Scientist: The target is holo-[acyl-carrier-protein] synthase from Bacillaceae: MIKGIGVDIIELKRIEKIIQRKPRFLNRILSDAEMTLYNQLPSSKRKIEFLAGRFAAKEAYSKAEGTGIGVHHSFQSIEILRGASGQPLIYREGKLKENVHLSISHSEAYAIAQVVIEHSLQ

The starting minibinder has 65 residues: STILRDLETIERKLPTVSESTTRRILRIITRIDRIMRRRRGGDRRVREEAEDIIDIAKLMLGIDV

Backbone model:
């Protein structure tokens, strides 16, 4: 049974613009583990896509959960790391959220993320 | 002053978004207010945090950053 759904879309140009103006913004969005992944990416294009995808994913998760960013959670407390098969997994405050399903896609201009949260009872 | 101008811009956009998004943005504004009230003497780190949180709100609203 589905507990919640969230979708978010963001323009890559908005992410690029803020990073150009304020590179420190990365630290507000990415956790330390995600920053390590970001720094390994081979180009600024791939870095912008990564950051936009992570922002969209964390927004989509917050919408699906029904909680607000900036009250009890920071973007950094929501981590998106890869599982053994390369699939994106959501950790919240260090805990794997097994009932949460995430997909991230992008085009030349946009990143989009979709989150589905299931009830933990199966 | 720049923070105040940005907050006015954010507040102007609130009627154009859903009630759920409005609640999330209002929580962000409340956090900025708390951050700004706890500081005296112009601590740069406190101001930078408020500005970063404003930029997050702008991204959530689709406002130019």
């Amino acid at each position: 049974m589905i507990k919640g759904i969230g979708v978010d879309i963001i323009e890559l140009k908005r992410i690029e613009k803020i990073i150009q103006r304020k590179p420190r913004f990365l630290n507000r969005i990415l956790s330390d583990a995600e920053m390590t992944l970001y720094n390994q990416l081979p180009s600024s294009k791939r870095k912008i896509e990564f950051l936009a995808g992570r922002f969209a994913a964390k927004e989509a998760y917050s919408k699906a959960e029904g909680t607000g960013i900036g009250v009890h959670h920071s973007f950094q407390s929501i981590e998106i790391l890869r599982g053994a098969s390369g699939q994106p997994l959501i950790y919240r405050e260090g805990k794997l959220k097994e009932n949460v399903h995430l997909s991230i896609s992008h085009s030349e201009a946009y990143a989009i993320a979709q989150v589905v949260i299931e009830h933990s009872l199966q | 002053s720049t923070i105040l101008r940005d907050l006015e811009t954010i507040e102007r956009k609130l009627p154009t978004v859903s009630e759920s998004t409005t609640r999330r943005i209002l929580r962000i504004i409340t956090r900025i207010d708390r951050i700004m009230r706890r500081r005296r003497g112009g601590d740069r780190r406190v101001r930078e945090e408020a500005e970063d949180i404003i930029d997050i709100a702008k991204l959530m609203l689709g406002i130019d950053v």

Where do they meet?

Colleague: The structures and binding effects are all computed, not measured, so they may be mistaken. On the binder's third helix, I56 and L59 cover a hydrophobic patch that includes target I15, F25, I29 and F55. Beside it, binder D52 forms salt bridges with target K22 and R28, and binder D55 with target R21 and K22. From the second helix, binder R24 pairs with target E59. The binder's tail, residues 62 to 65, runs past target R14, K17 and I18.

Scientist: What does the first trial, R27→H/G62→K/I63→L, do to the binder?

Colleague: It is predicted to boost binding, and all three mutations carry forward. K62 keeps glycine's backbone hydrogen bond to target R14, while adding a salt bridge to target D8 and a hydrogen bond to the backbone of target I9. H27 rests against target V71, where arginine only grazed T67 and G68. Position 63 keeps its backbone bond to target R14, though binder L59 loses target I10. The lysine is a plausible contributor, but this trial doesn't isolate it.

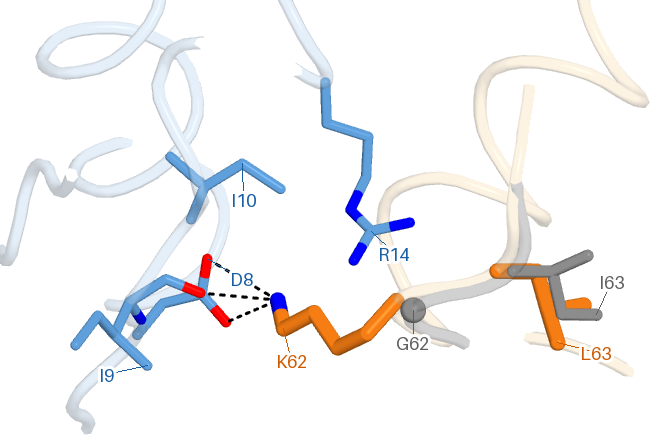
G62→K/I63→L, with old side chains in gray, new ones in orange, and target D8, I9, I10 and R14 in blue. Throughout, dashed lines are the polar contacts of just the one model drawn; the text goes by what most predictions agree on, which may be fewer bonds.

Scientist: Building on that, what about R24→L/K62→D/V65→R?

Colleague: Computed binding goes down sharply, and no reliable bound arrangement emerges. Leucine cannot replace the salt bridge to target E59, aspartate would face the like charge of target D8, and arginine at the tail's tip would sit beside target R14 and K17. Any of these could contribute.

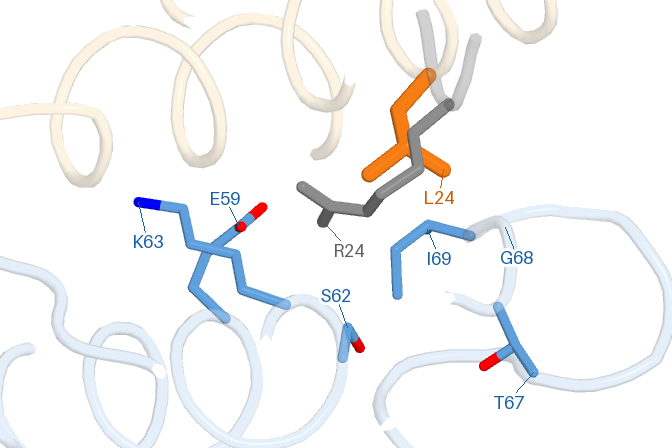
R24→L laid onto the earlier design's pose, near target E59, S62, K63 and G68.

Scientist: And D64→P, in the tail?

Colleague: It scores about level with the best design so far and isn't kept. Proline gives up the salt bridge to target K17, and a backbone hydrogen bond to target R14 passes from binder K62 to K58. That salt bridge appears dispensable.

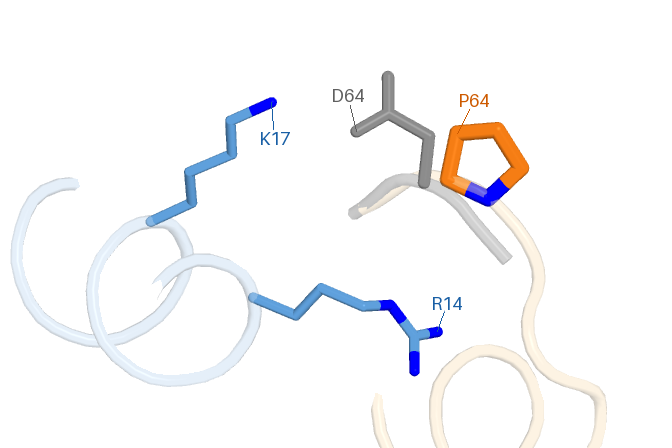
D64→P beside target R14 and K17.

Scientist: How does E48→K/D52→S fare on the third helix?

Colleague: The calculation strongly disfavors it and cannot place the binder with confidence. Binder E48 only brushed target R28, but D52 bridged both K22 and R28. Removing that charge and adding a lysine nearby probably spoils the match with this basic surface.

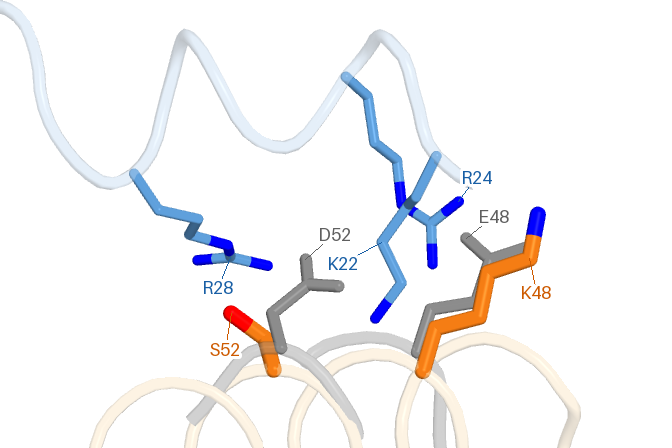
E48→K/D52→S overlaid on the earlier design's pose, with target K22, R24 and R28.

Scientist: What happens with R5→T/E49→L/K62→G?

Colleague: It scores far below the best design so far, with no dependable placement. Binder R5, on the first helix, had no lasting contact, while E49 lay against target R28. Glycine at 62 removes the side chain that reached target D8 and I9. That is a likely cost, though the three effects can't be separated.

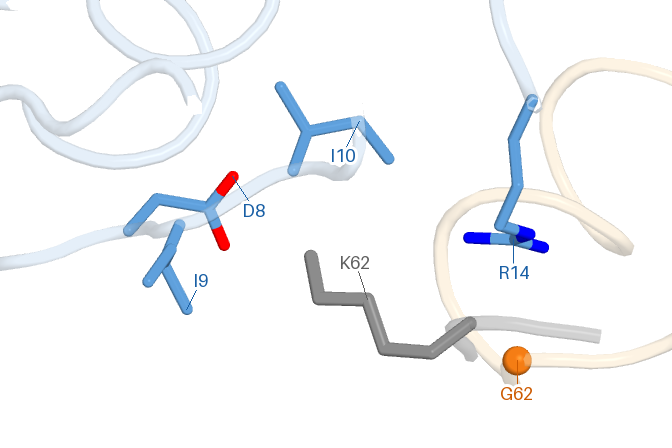
K62→G with target D8, I9, I10 and R14.

Scientist: What about M60→N alone?

Colleague: It is expected to hurt. This third-helix methionine lay against target E59, and with asparagine the binder's position becomes uncertain. A shorter, polar side chain may fill that space less well.

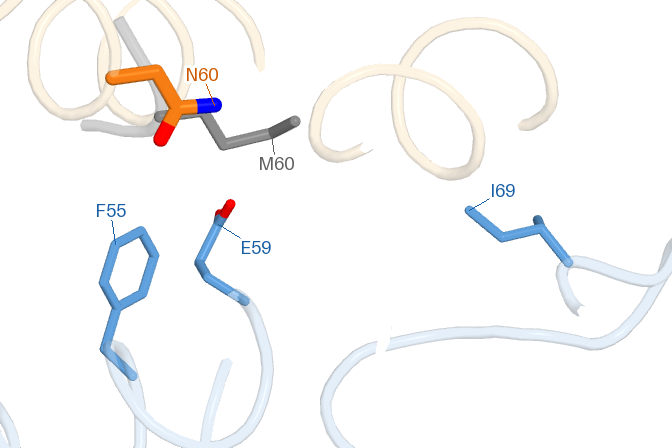
M60→N near target F55, E59 and I69.

Scientist: And the binder pair R24→S/E48→R?

Colleague: That is predicted to diminish binding greatly, leaving the complex poorly defined. Serine cannot maintain the salt bridge to target E59, and arginine at 48 would bring positive charge near target R28. Both plausibly worsen the charge match.

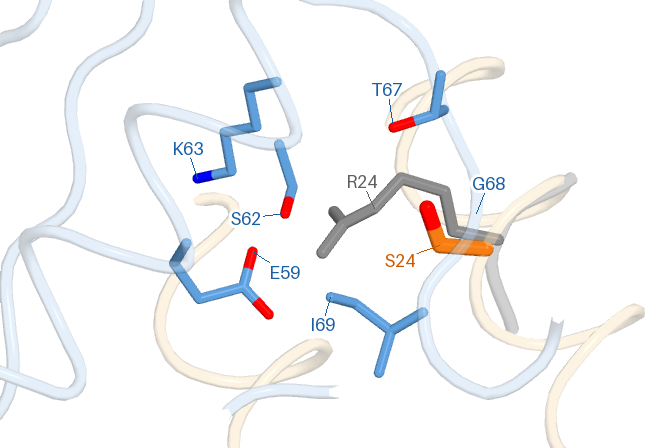
R24→S superimposed on the earlier design's pose, with target E59, S62, K63 and G68.

Scientist: What comes of R24→A/D55→P?

Colleague: Computed binding goes down steeply, without a trustworthy structure. Alanine cannot pair with target E59, and proline forfeits the salt bridges to target R21 and K22. Proline also lacks the backbone amide hydrogen that a helix uses, so it may distort the third helix.

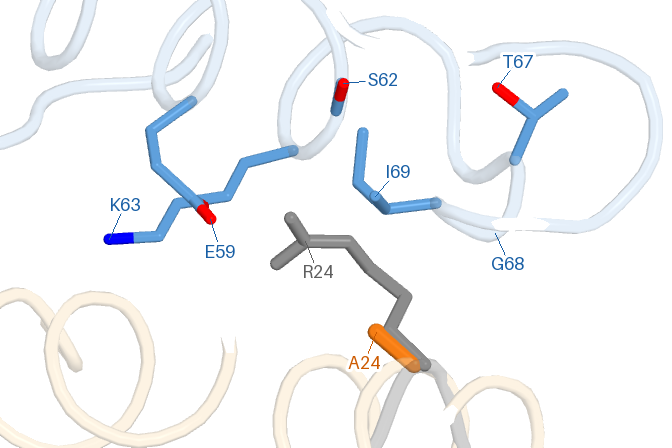
R24→A laid onto the earlier design's pose, beside target E59, T67 and G68.

Scientist: How about R31→N/L63→Y?

Colleague: Predicted binding is essentially unchanged, so neither mutation is retained. Tyrosine keeps the backbone bond to target R14 and lies against R14, K17 and I18. On the second helix, position 31 trades a glancing contact with target G70 for equally faint ones with R28 and S74. The binder also sits differently, and the added contacts bring no net gain.

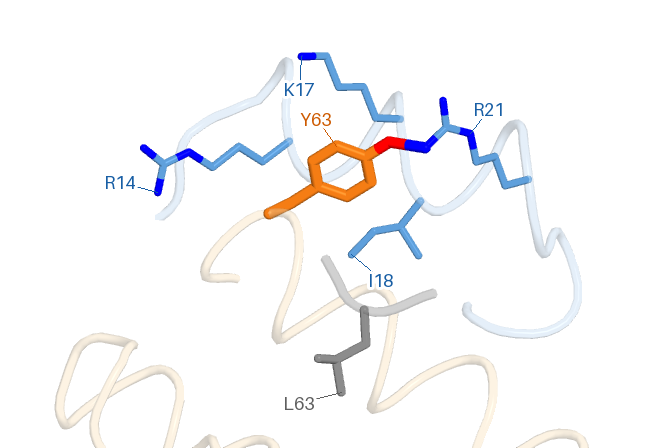
L63→Y with the old binder laid onto the new pose, near target R14, K17, I18 and R21.

Scientist: What does E51→R/L59→R do?

Colleague: It is expected to hurt badly, and no clear binding mode remains. Binder L59 nestled among target I15, F25, F55 and R14, where burying a positive charge would probably be costly. Binder E51 only skimmed target K22, but reversing its charge could add repulsion.

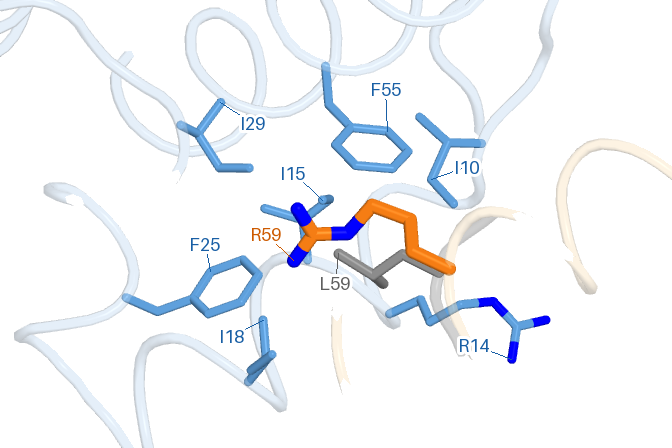
L59→R overlaid on the earlier design's pose, among target R14, I15, F25 and F55.

Scientist: And K62→Y by itself?

Colleague: It scores far below the best design so far, and its placement is unreliable. Here the loss belongs to position 62 alone. Tyrosine is bulky and uncharged, so it cannot reproduce the salt bridge to target D8. The site seems to suit lysine's slender chain and charged tip.

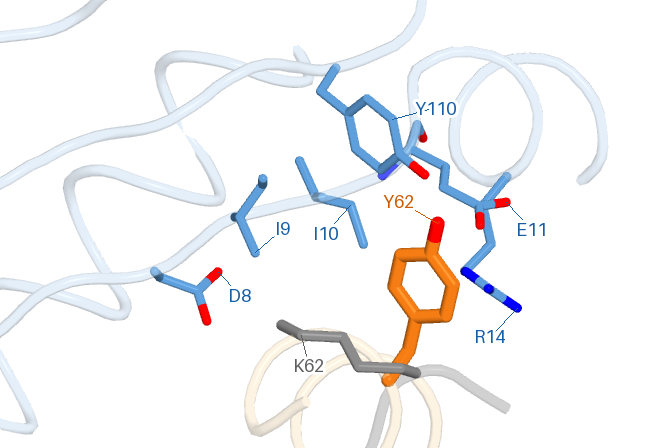
K62→Y set onto the earlier design's pose, with target D8, I9, E11, R14 and Y110.

Scientist: What about its neighbor, L63→D?

Colleague: The calculation heavily disfavors it and settles on no convincing complex. Leucine's hydrogen bond to target R14 came from its backbone, which aspartate also has, so that contact doesn't explain the drop. Perhaps aspartate changes the tail's shape. A nearby target arginine evidently doesn't guarantee that an acid will suit.

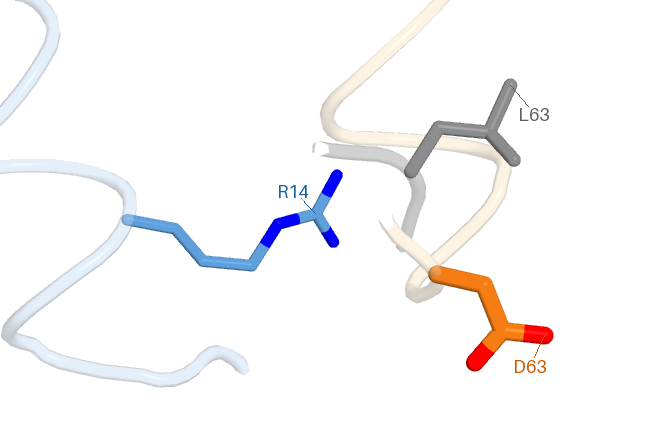
L63→D next to target R14.

Scientist: How does R31→T compare?

Colleague: Computed binding holds about steady, and the mutation isn't adopted. Arginine only grazed target G70, and threonine makes no persistent contact. Together with the asparagine variant, this suggests that position 31 contributes little.

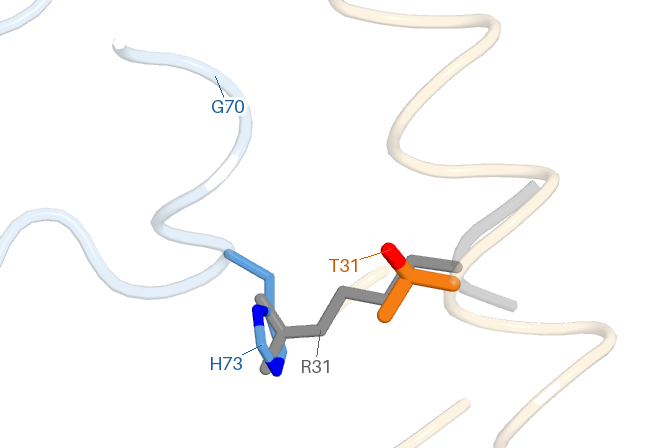
R31→T near target G70 and H73.

Scientist: What happens with I53→L/D64→P?

Colleague: Computed binding goes up, making this the best design so far. Position 53, on the third helix, has no lasting target contact before or after, and proline again drops the salt bridge to target K17. Elsewhere, binder H27 gains a hydrogen bond to the backbone of target V71. Since D64→P alone was neutral, L53 seems to matter, by itself or together with proline. It may adjust how the helices pack, but the contacts don't establish that.

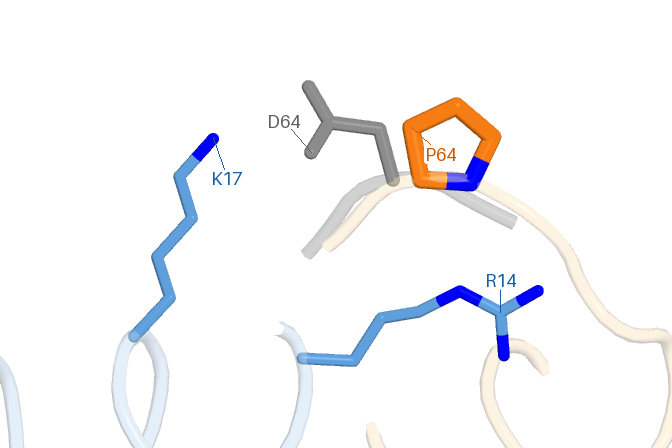
D64→P with target R14 and K17.

Scientist: With those two in place, what about R23→V/R24→H on the second helix?

Colleague: The pair is predicted to diminish binding substantially. V23 rests on target G68, where arginine had brushed T67 and V71. H24 lies against target F75, giving up the salt bridge to E59 and the contact with H73. Binder H27 also loses its hydrogen bond. Every variant replacing binder R24 has fared poorly, which suggests that its salt bridge matters, although each carried other mutations.

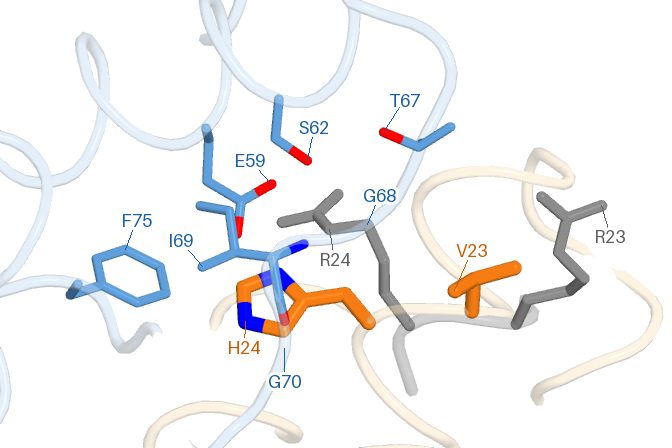
R23→V/R24→H among target E59, T67, G68 and F75.

Scientist: And E49→G/L59→H/V65→M?

Colleague: It is strongly disfavored, with no credible docked structure. Histidine puts a polar ring where leucine met target I15, I18, F25 and F55. Glycine removes the side chain touching target R28 and may loosen the helix, while methionine lengthens the residue against target R14, K17 and I18. Position 59 is a reasonable suspect, but isn't isolated.

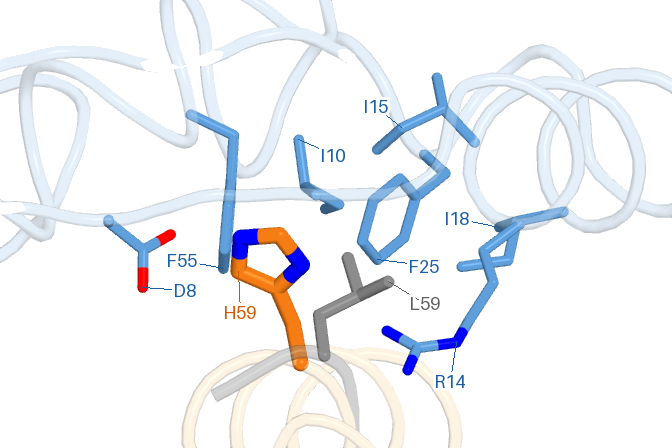
L59→H superimposed on the earlier design's pose, with target I15, I18, F25 and F55.

Scientist: What is the result of H27→R/E49→F/M60→E?

Colleague: It is expected to hurt considerably, and the new contacts are too uncertain to read. Arginine replaces a histidine that fitted against target V71 and H72. Phenylalanine removes an acid beside target R28, and glutamate at 60 would face target E59, where repulsion seems likely.

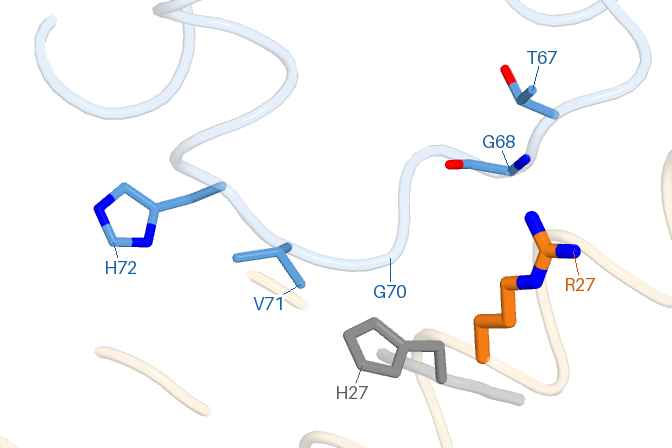
H27→R near target T67, G68, V71 and H72.

Scientist: What about L63→I, which restores the starting residue?

Colleague: It scores above the best design so far and is kept. In this background leucine had only a faint contact with target R14, whereas isoleucine regains the backbone hydrogen bond. Its branching near the backbone may steady the tail beside P64. Still, the hydrogen bonds from binder H27 to target V71 and from binder V65 to target R21 disappear, so contacts only partly explain the gain.

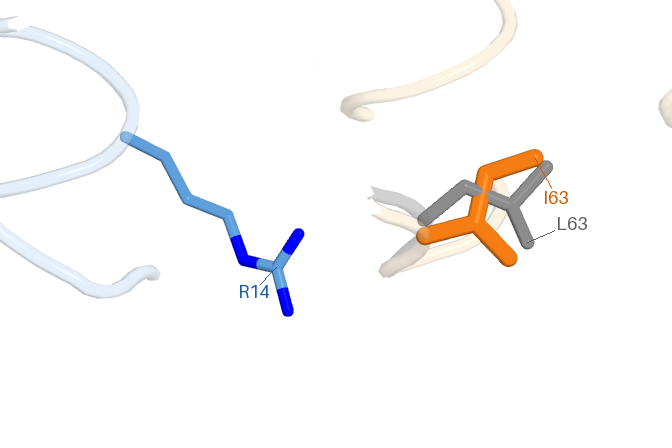
L63→I beside target R14.

Scientist: Which design is best overall?

Colleague: That one, which scores far above the start and has a confidently predicted interface. It carries R27→H/I53→L/G62→K/D64→P: STILRDLETIERKLPTVSESTTRRILHIITRIDRIMRRRRGGDRRVREEAEDLIDIAKLMLKIPV

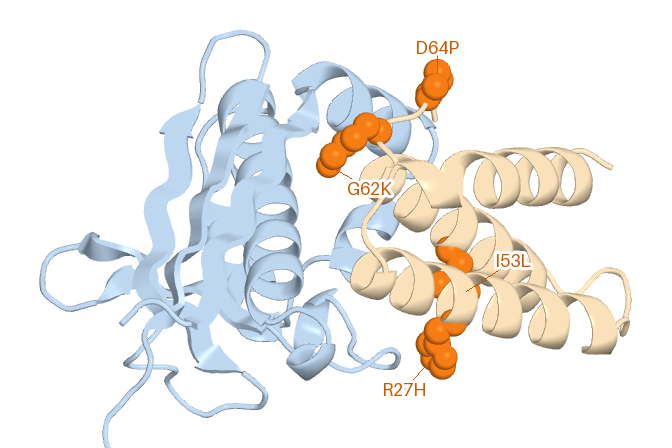
The whole final complex, with the target in pale blue, the binder in pale orange, and side chains that differ from the start as orange spheres.

Scientist: So what does this target want from a binder?

Colleague: The predictions favor a hydrophobic center flanked by matched charges. Binder I56 and L59 supply aliphatic side chains to the patch around target F25. Acids at binder 48, 49, 52 and 55 face the basic rim of target R21, K22, R24 and R28. Positive charges belong at binder 24, where arginine pairs with target E59, and at 62, where lysine reaches target D8 and the I9 backbone. The favored binder also has H27 against target V71 and H72, L53 together with P64, and isoleucine at 63. Position 31 appears tolerant.

Single mutations argue against asparagine at 60, tyrosine at 62 and aspartate at 63. With less certainty, because those mutations came in groups, the predictions also disfavor polar or charged residues at 59, losing binder R24, stripping the acids that face the basic rim, and putting proline inside the third helix.